Side-chain recognition of a Cardinium DUF4296 protein by an antibody Fv

The starting design is an antibody Fv modelled against a largely helical surface of a DUF4296 domain-containing protein from unclassified Candidatus Cardinium.

Target: MKKYTTLFFTLLFLGIGKLEPIASTTTKATPKVINEILFVNILRDIELLNAWIANKNLPKETADIVYAQHYQAILSLYQVDQKKFEESIAFYLKHSLERATKVYEQTSIAIEALL

Starting design: VH: QVQLVQSGAEVKKPGSSVKVSCKASGGTFSNLIIGWVRQAPGQGLEWVGSVKPEVDVPNYARKFQGRVTITADKSSNIAYMELTSLRFEDTAVYYCARILLKYDSSGNPLGPTGLDVWGQGTTVTVSS VL: QSALTQPPSASGSPGQSVTISCTGTYNDVGYFDYVSWYQQHAGKVPKLMIFEDSKRPSGVPDRFSGSKSGNTASLTVSGLQAEDEADYYCSSYALPFTGWVFGGGTKLTVL

Co-folded model of the target and the binder:
């Protein structure tokens, strides 16, 4: 259960901004989003990055800098621009409880497959 | 003591497929993470992908995405790597290896840190 | 973009020390401490010599040592012996979880 707790906090961190109200009523335009398998792989990599940073016991300011640098490197390696990734976060994690639940479960499985 | 024994050499034509097997003995197969590395003649080592048999969810190097399928059969303790649409440059020795994990002080895994047990290699030759 | 840089060759006389470098980026060698080193004799399978930057598996002599500074990892072979003549590869699990990246290899010659 520690793994799910860490994943939950990490994904909540990625959703910083507003968690917000719900958008179930505003589905007028579907933004272009990255595919689900790629999105899950990015979330898996981010979660493992956060676990690695936590293991280093860095001061918060240093940890934030390290995270920002590696976050950009992850997006670059997958050839995903930040705006498209942020739109994908909204689509998969903020606009649908069903999609968010599925993606969290898939991300947990993807992490387990590596560890 | 874990040992990995691979299937024998293969000669294939361009456009065909090859499926290499890797049988594990001497350990708990479902807890292993099996990686695949290839080496073209006179060249260095190149990552192909991995699978953890307990979860049977593979991970592929980007270069091989779409052409490789890595699977595991827990009942036989065999992992497989299948490479399709073979090209001349796919000629290589293909190795399976056990992935070694780094752990934190609480005993939780943090990530892979080495390939400590290697199969003997399977030579795949793509020739017309 | 994902390859680690090694010198193509290195050499030393018996009893000397030789250091092989492995240079990557912050995102593979520099900050993630998962560098490993492999020895491969001609016609043989690779053998893990170093993992977690500096740890030796059981059975690897302590004259093989690994270290890291910045984005460069180093394998040092001290007390060089004829049987150390082999190819040496560094590797790291690249950022994080695109898979392993390997150096191009260094052919170590014992003179």
């Amino acid at each position: 259960m520690k793994k799910y707790t860490t994943l939950f906090f990490t994904l909540l961190f990625l959703g910083i901004g507003k968690l917000e109200p719900i958008a179930s009523t505003t589905t007028k335009a579907t933004p272009k989003v990255i595919n689900e398998i790629l999105f899950v792989n990015i979330l898996r990599d981010i979660e493992l990055l956060n676990a690695w940073i936590a293991n280093k016991n860095l001061p918060k300011e240093t940890a934030d800098i390290v995270y920002a640098q590696h976050y950009q490197a992850i997006l670059s390696l997958y050839q995903v621009d930040q705006k498209k990734f942020e739109e994908s976060i909204a689509f998969y994690l903020k606009h649908s409880l069903e999609r968010a639940t599925k993606v969290y479960e898939q991300t947990s499985i993807a992490i387990e497959a590596l560890l | 003591q874990v040992q990995l024994v691979q299937s024998g050499a293969e000669v294939k034509k361009p456009g065909s497929s090859v499926k290499v097997s890797c049988k594990a003995s001497g350990g708990t197969f479902s807890n292993l993470i099996i990686g695949w590395v290839r080496q073209a003649p006179g060249q260095g080592l190149e990552w192909v992908g991995s699978v953890k048999p307990e979860v049977d969810v593979p991970n592929y190097a980007r270069k091989f995405q779409g052409r490789v399928t890595i699977t595991a059969d827990k009942s036989s303790n065999i992992a497989y790597m299948e490479l399709t649409s073979l090209r001349f440059e796919d000629t290589a020795v293909y190795y399976c290896a056990r992935i070694l994990l780094k752990y934190d002080s609480s005993g939780n895994p943090l990530g892979p840190t080495g390939l400590d047990v290697w199969g003997q290699g399977t030579t795949v030759t793509v020739s017309s | 973009q994902s390859a680690l840089t090694q010198p193509p060759s290195a050499s030393g006389s018996p009893g000397q020390s030789v250091t092989i470098s492995c240079t990557g980026t912050y995102n593979d060698v520099g900050y993630f401490d998962y560098v490993s080193w492999y020895q491969q004799h001609a016609g043989k399978v690779p053998k893990l010599m170093i993992f977690e930057d500096s740890k030796r598996p059981s059975g690897v002599p302590d004259r093989f040592s690994g270290s890291k500074s910045g984005n460069t990892a180093s394998l040092t072979v001290s007390g060089l012996q004829a049987e150390d003549e082999a190819d040496y590869y560094c590797s790291s699990y690249a950022l994080p979880f695109t898979g392993w990246v390997f150096g191009g290899g260094t052919k170590l010659t014992v003179l």

Every structure and outcome here is a computed prediction, with no binding measurement behind it. Residues are numbered sequentially along each chain, not by an antibody scheme.

Heavy-chain I33, K52, V55, V57, L101 and P109 gather around the target's C-terminal residues, E112 to L115, and heavy-chain N59 hydrogen-bonds to target R44. Light-chain Y26, Y31, F32 and Y34 cover a patch containing target W52 and H70, while light-chain D33 forms a salt bridge with target K56. Each mutant is built on and compared with the baseline, the best design so far.

1. Light-chain Y to F at position 31 is predicted to stabilize the complex. The tyrosine lies against target W52, V66 and H70. The phenylalanine keeps V66 and H70, trades W52 for K56, and adds a backbone hydrogen bond to that lysine. Losing the hydroxyl may let the ring settle more comfortably among these side chains. Light-chain F31 enters the baseline.

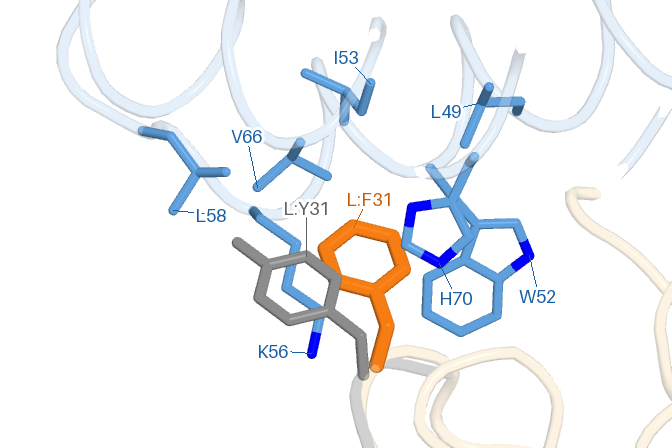
Light-chain Y to F at position 31 near target W52, K56, V66 and H70, with the old side chain gray, the new one orange and target residues blue. Only one of the repeated predictions is pictured each time, with dashes for its possible hydrogen bonds; the text goes by what most predictions agree on, which may be fewer bonds.

2. Two heavy-chain replacements, L to N at position 110 and P to F at position 112, are predicted to be strongly deleterious. The leucine rests on target A51 and N55, and the proline grazes target L114; the mutant cannot be placed reliably. Lost hydrophobic contact or a reshaped CDR-H3 loop could be responsible. Neither replacement is kept.

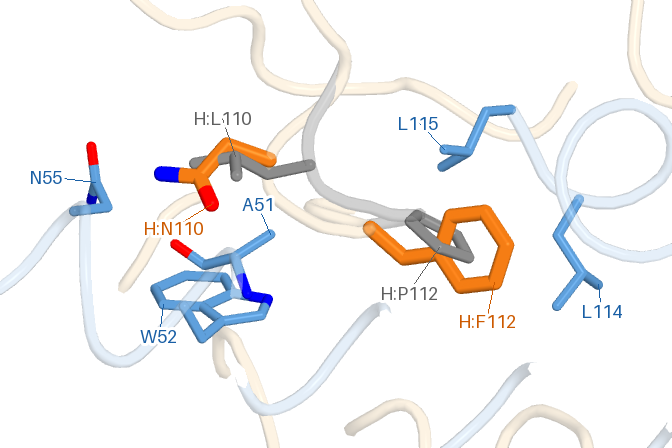
Heavy-chain L to N at position 110 and P to F at position 112, overlaid on the baseline pose near target A51, N55 and L114.

3. With heavy-chain D to R at position 104, predicted affinity falls sharply. The aspartate only brushes target N55, and the arginine finds no lasting partner. So small a change in contact does not explain the loss, although charge reversal might disturb the loop. The aspartate stays.

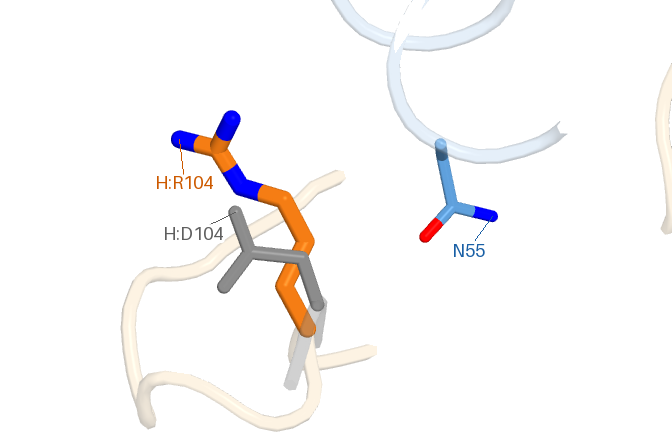
Heavy-chain D to R at position 104 beside target N55.

4. A mutant combining heavy-chain P to V at position 109 with light-chain F to Y at position 31 ranks far worse. The proline sits against target L115 and the phenylalanine against target K56, V66 and H70, but the mutant has no dependable binding geometry. Since the starting design docks with the tyrosine, suspicion falls on the valine, which lacks proline's backbone constraint. The baseline stands.

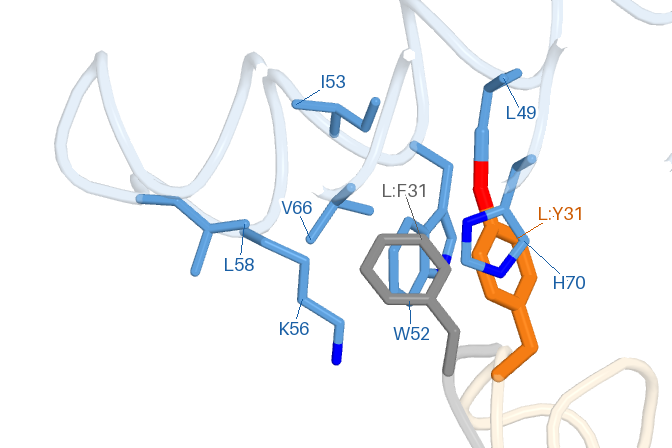
Light-chain F to Y at position 31 among target W52, K56, V66 and H70.

5. Light-chain N to G at position 27 is predicted to destabilize the complex severely. The asparagine hydrogen-bonds to target H70; with glycine, the Fv's placement becomes uncertain. Glycine removes the side chain and frees the backbone, so a looser CDR-L1 may matter as much as the missing bond. It is not adopted.

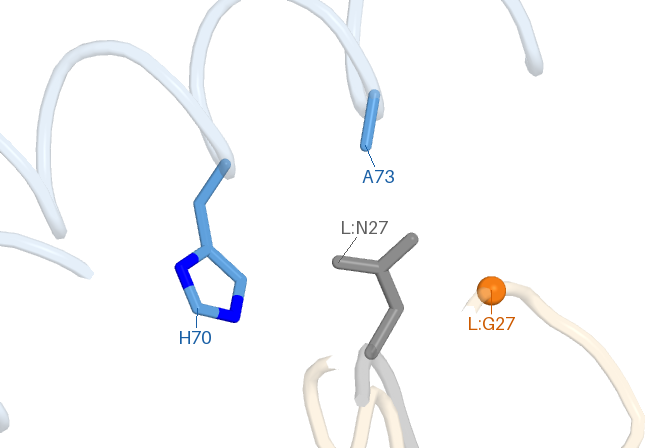
Light-chain N to G at position 27, overlaid on the baseline pose near target H70 and A73.

6. The light-chain pair Y to N at position 26 and Y to R at position 34 is predicted to bind better. Position 26 goes from resting on target H70 to skimming Q69 and H70. Position 34 keeps its contact with target W52, and light-chain F97 gains one with target L49. Arginine can lie favorably against a tryptophan ring, a plausible source of the gain, though this mutant cannot separate the two replacements. Both are carried forward.

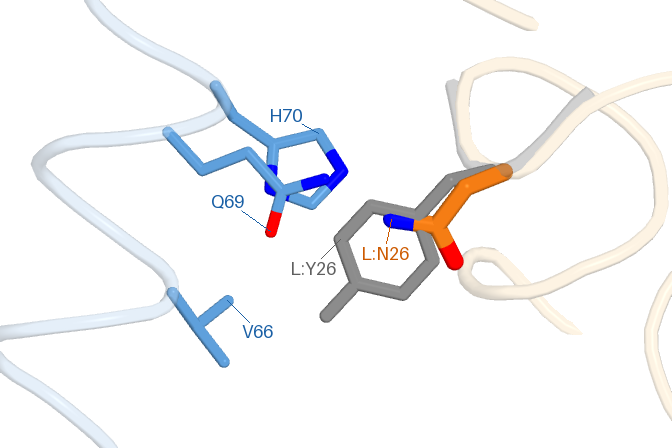
Light-chain Y to N at position 26 near target V66, Q69 and H70.

7. Heavy-chain I to L at position 33, together with light-chain L to I at position 95, is predicted to be neutral. The heavy-chain residue keeps target L114 but loses L115, while the light-chain residue adds target L77 to H70 and I74. Both replacements preserve size and hydrophobicity, so they may be individually harmless or may offset each other. The baseline is unchanged.

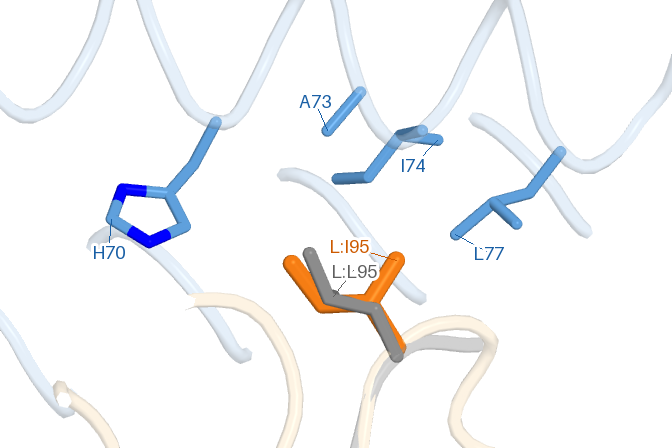
Light-chain L to I at position 95 near target H70, I74 and L77.

8. Predicted affinity falls steeply with heavy-chain N to L at position 59 and light-chain N to I at position 27. The first asparagine hydrogen-bonds to target R44 and contacts L114; the second now only brushes target H70 and A73. No reliable complex emerges. Leucine's side chain cannot accept a hydrogen bond from R44, which is a possible cause, but the isoleucine may also contribute. Both are discarded.

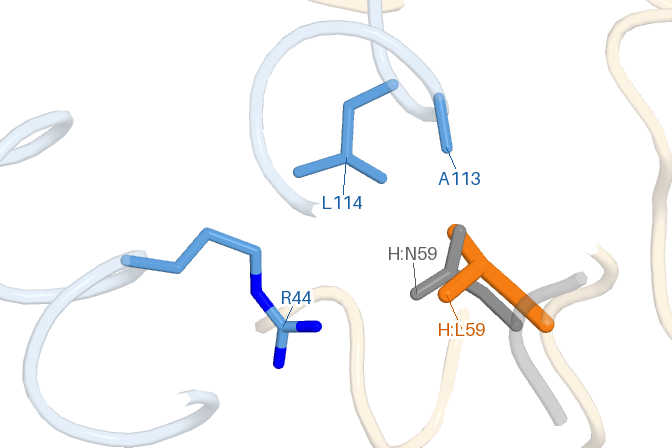
Heavy-chain N to L at position 59 near target R44, A113 and L114.

9. Heavy-chain N to D at position 108 with light-chain L to E at position 95 is predicted to bind much worse. The asparagine has no regular target partner, whereas the leucine lies against target H70 and I74. The mutant's placement is unresolved. A carboxylate is costly to bury in largely nonpolar surroundings, making the glutamate the likelier cause, though it is not tested alone. Neither is retained.

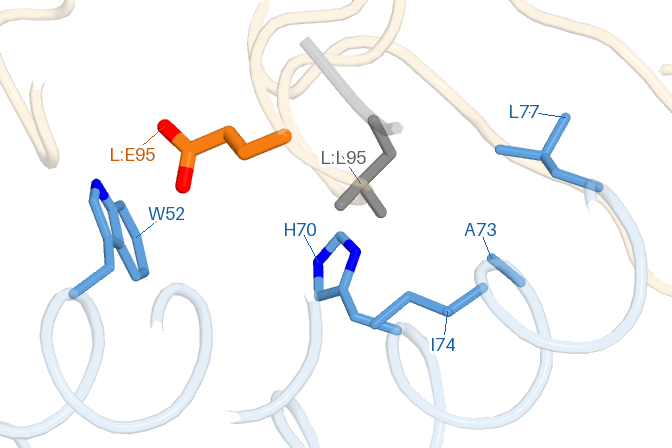
Light-chain L to E at position 95 near target H70, I74 and L77.

10. Light-chain F to Y at position 31 and R to Y at position 34 are together predicted to be highly deleterious. In the baseline, the phenylalanine meets target W52, I53, K56, V66 and H70, and the arginine meets W52. The mutant has no trustworthy pose. It differs from the starting design only by light-chain N26, which suggests that this asparagine is tolerated only alongside F31, R34 or both. The baseline holds.

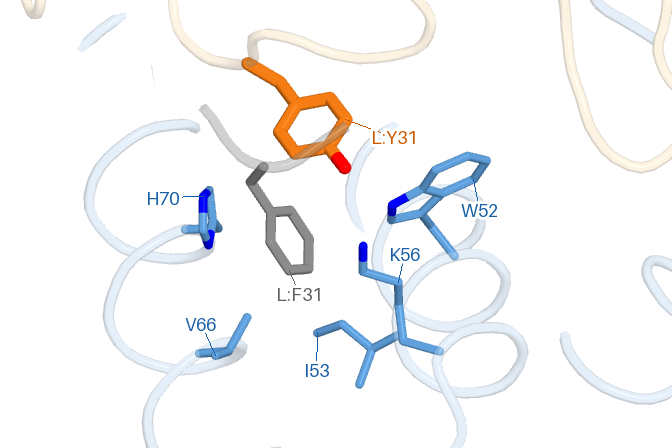
Light-chain F to Y at position 31, overlaid on the baseline pose near target W52, I53, K56, V66 and H70.

11. The mutant with heavy-chain L to R at position 101 and light-chain R to H at position 34 ranks much worse. The new arginine keeps the leucine's contact with target L115 and adds a hydrogen bond to its backbone. The shorter histidine, however, loses steady contact with target W52. Heavy-chain I33 also leaves target L114, and light-chain F97 leaves target L49. One extra hydrogen bond apparently cannot offset the lost packing, and both replacements are dropped.

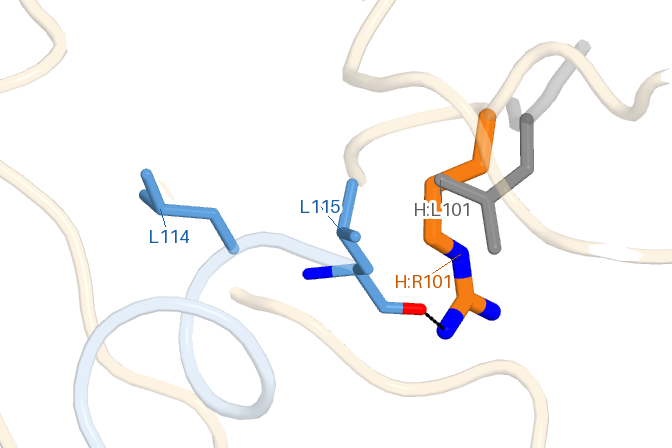
Heavy-chain L to R at position 101 beside target L114 and L115.

12. Light-chain N to Y at both positions 26 and 27 is predicted to be beneficial. The asparagines only skim the target. Both tyrosines lie against target Q69 and H70, with light-chain Y26 hydrogen-bonding to Q69 and Y27 reaching target A73. Light-chain F32 gains target I53 and K56, while light-chain F31 loses target W52 and I53, and the light-chain D33 salt bridge disappears. Broader aromatic coverage of the helix seems to outweigh these losses. Both tyrosines join the baseline.

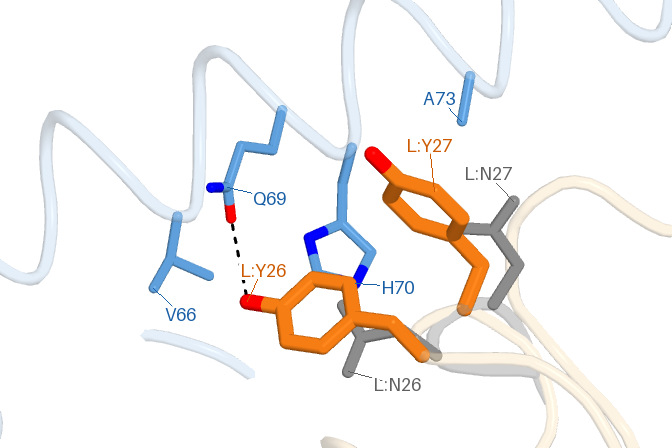
Light-chain N to Y at positions 26 and 27 near target Q69, H70 and A73.

13. Heavy-chain G to R at position 111 and light-chain F to G at position 32 are predicted to destabilize the complex greatly. The glycine lies at the fringe of target W52, L114 and L115, and the phenylalanine spans target L49, W52, I53, K56 and H70. The mutant cannot be docked with confidence. Crowding by the arginine or a cavity left by the ring could each account for this. Neither goes forward.

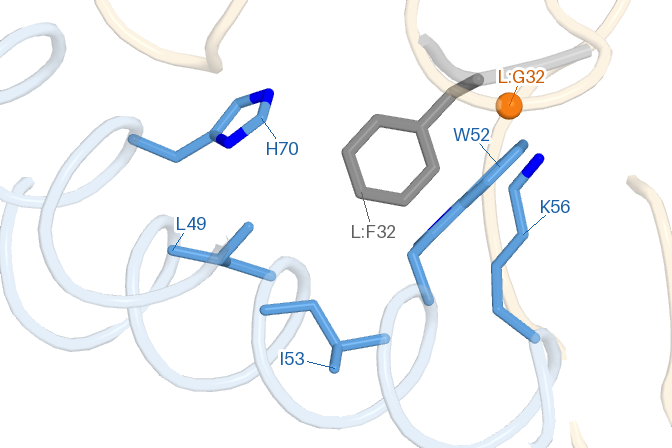
Light-chain F to G at position 32, overlaid on the baseline pose near target L49, W52, I53, K56 and H70.

14. With heavy-chain P to L at position 109 and light-chain F to I at position 31, the design is predicted to bind far worse. The proline contacts target L115; the phenylalanine contacts target K56, V66 and H70 and makes a backbone hydrogen bond to K56. The mutant's orientation is uncertain. Both newcomers are hydrophobic, so proline's rigidity, the flat aromatic ring or both probably matter. The baseline is kept.

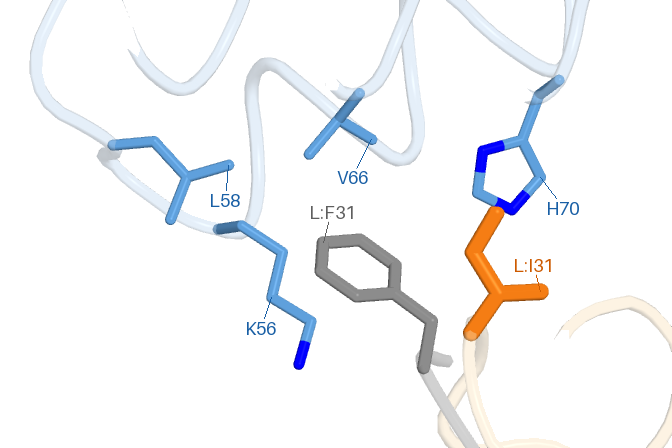
Light-chain F to I at position 31, overlaid on the baseline pose near target K56, V66 and H70.

15. For light-chain L to K at position 95, predicted affinity falls. The leucine now nestles against target L48, L49 and W52, whereas the lysine merely grazes target L77. Light-chain Y26 loses target Q69, and light-chain F32 loses target L49. The light-chain D33 salt bridge returns, and heavy-chain K52 and light-chain F31 gain target E112 and I53 respectively, without compensating. As with glutamate, a charged group seems ill suited to this site. The leucine remains.

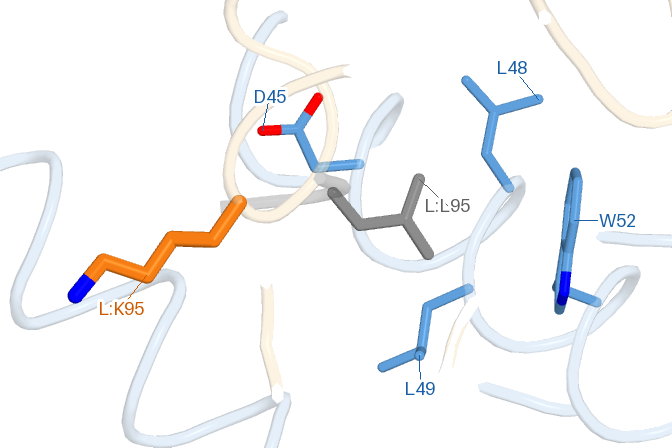
Light-chain L to K at position 95 near target L48, L49 and W52.

16. Heavy-chain V to N at position 55 with heavy-chain K to R at position 102 ranks far worse. The valine rests on target E112 and A113 and the lysine on target W52; the mutant has no well-defined pose. Lost nonpolar contact or a bulkier group beside the tryptophan could be the reason. Neither replacement is accepted.

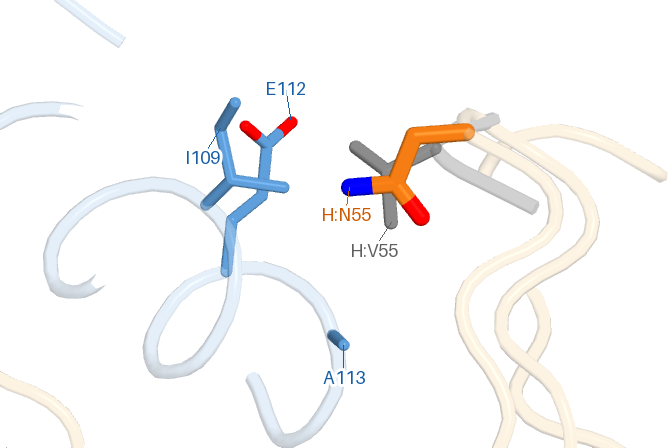
Heavy-chain V to N at position 55, overlaid on the baseline pose near target I109, E112 and A113.

The best design overall is mutant 12, which ranks far better than the start and has a confidently predicted interface. Its net replacements are all light-chain: N to Y at position 27, Y to F at position 31 and Y to R at position 34.

Final design: VH: QVQLVQSGAEVKKPGSSVKVSCKASGGTFSNLIIGWVRQAPGQGLEWVGSVKPEVDVPNYARKFQGRVTITADKSSNIAYMELTSLRFEDTAVYYCARILLKYDSSGNPLGPTGLDVWGQGTTVTVSS VL: QSALTQPPSASGSPGQSVTISCTGTYYDVGFFDRVSWYQQHAGKVPKLMIFEDSKRPSGVPDRFSGSKSGNTASLTVSGLQAEDEADYYCSSYALPFTGWVFGGGTKLTVL

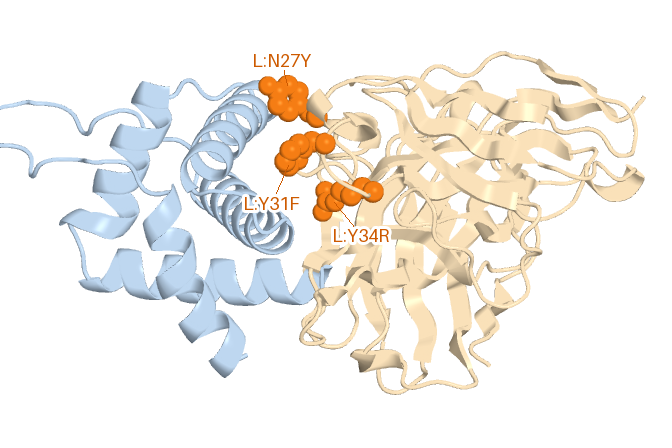
The final complex, with the target pale blue, the binder pale orange and side chains that differ from the start as orange spheres.

For this target, the predictions favor an aromatic CDR-L1: light-chain Y26 and Y27 over target Q69 and H70, and light-chain F31 and F32 across the surface formed by target L49, W52, I53, K56, V66 and H70. Around target W52 they favor the long side chains of light-chain R34 and heavy-chain K102, together with heavy-chain L110 and an aliphatic residue at light-chain position 95. The target's C-terminal end appears to suit the nonpolar heavy-chain I33, V55, L101 and P109, with heavy-chain N59 as a hydrogen-bond partner for target R44.

The predictions disfavor charge at light-chain position 95, glycine at light-chain position 27 and arginine at heavy-chain position 104. Removing the aromatic rings at light-chain positions 31 and 32 or the proline at heavy-chain position 109 also looks risky, though that evidence comes only from paired replacements. An added hydrogen bond or salt bridge appears to be a poor exchange for close packing.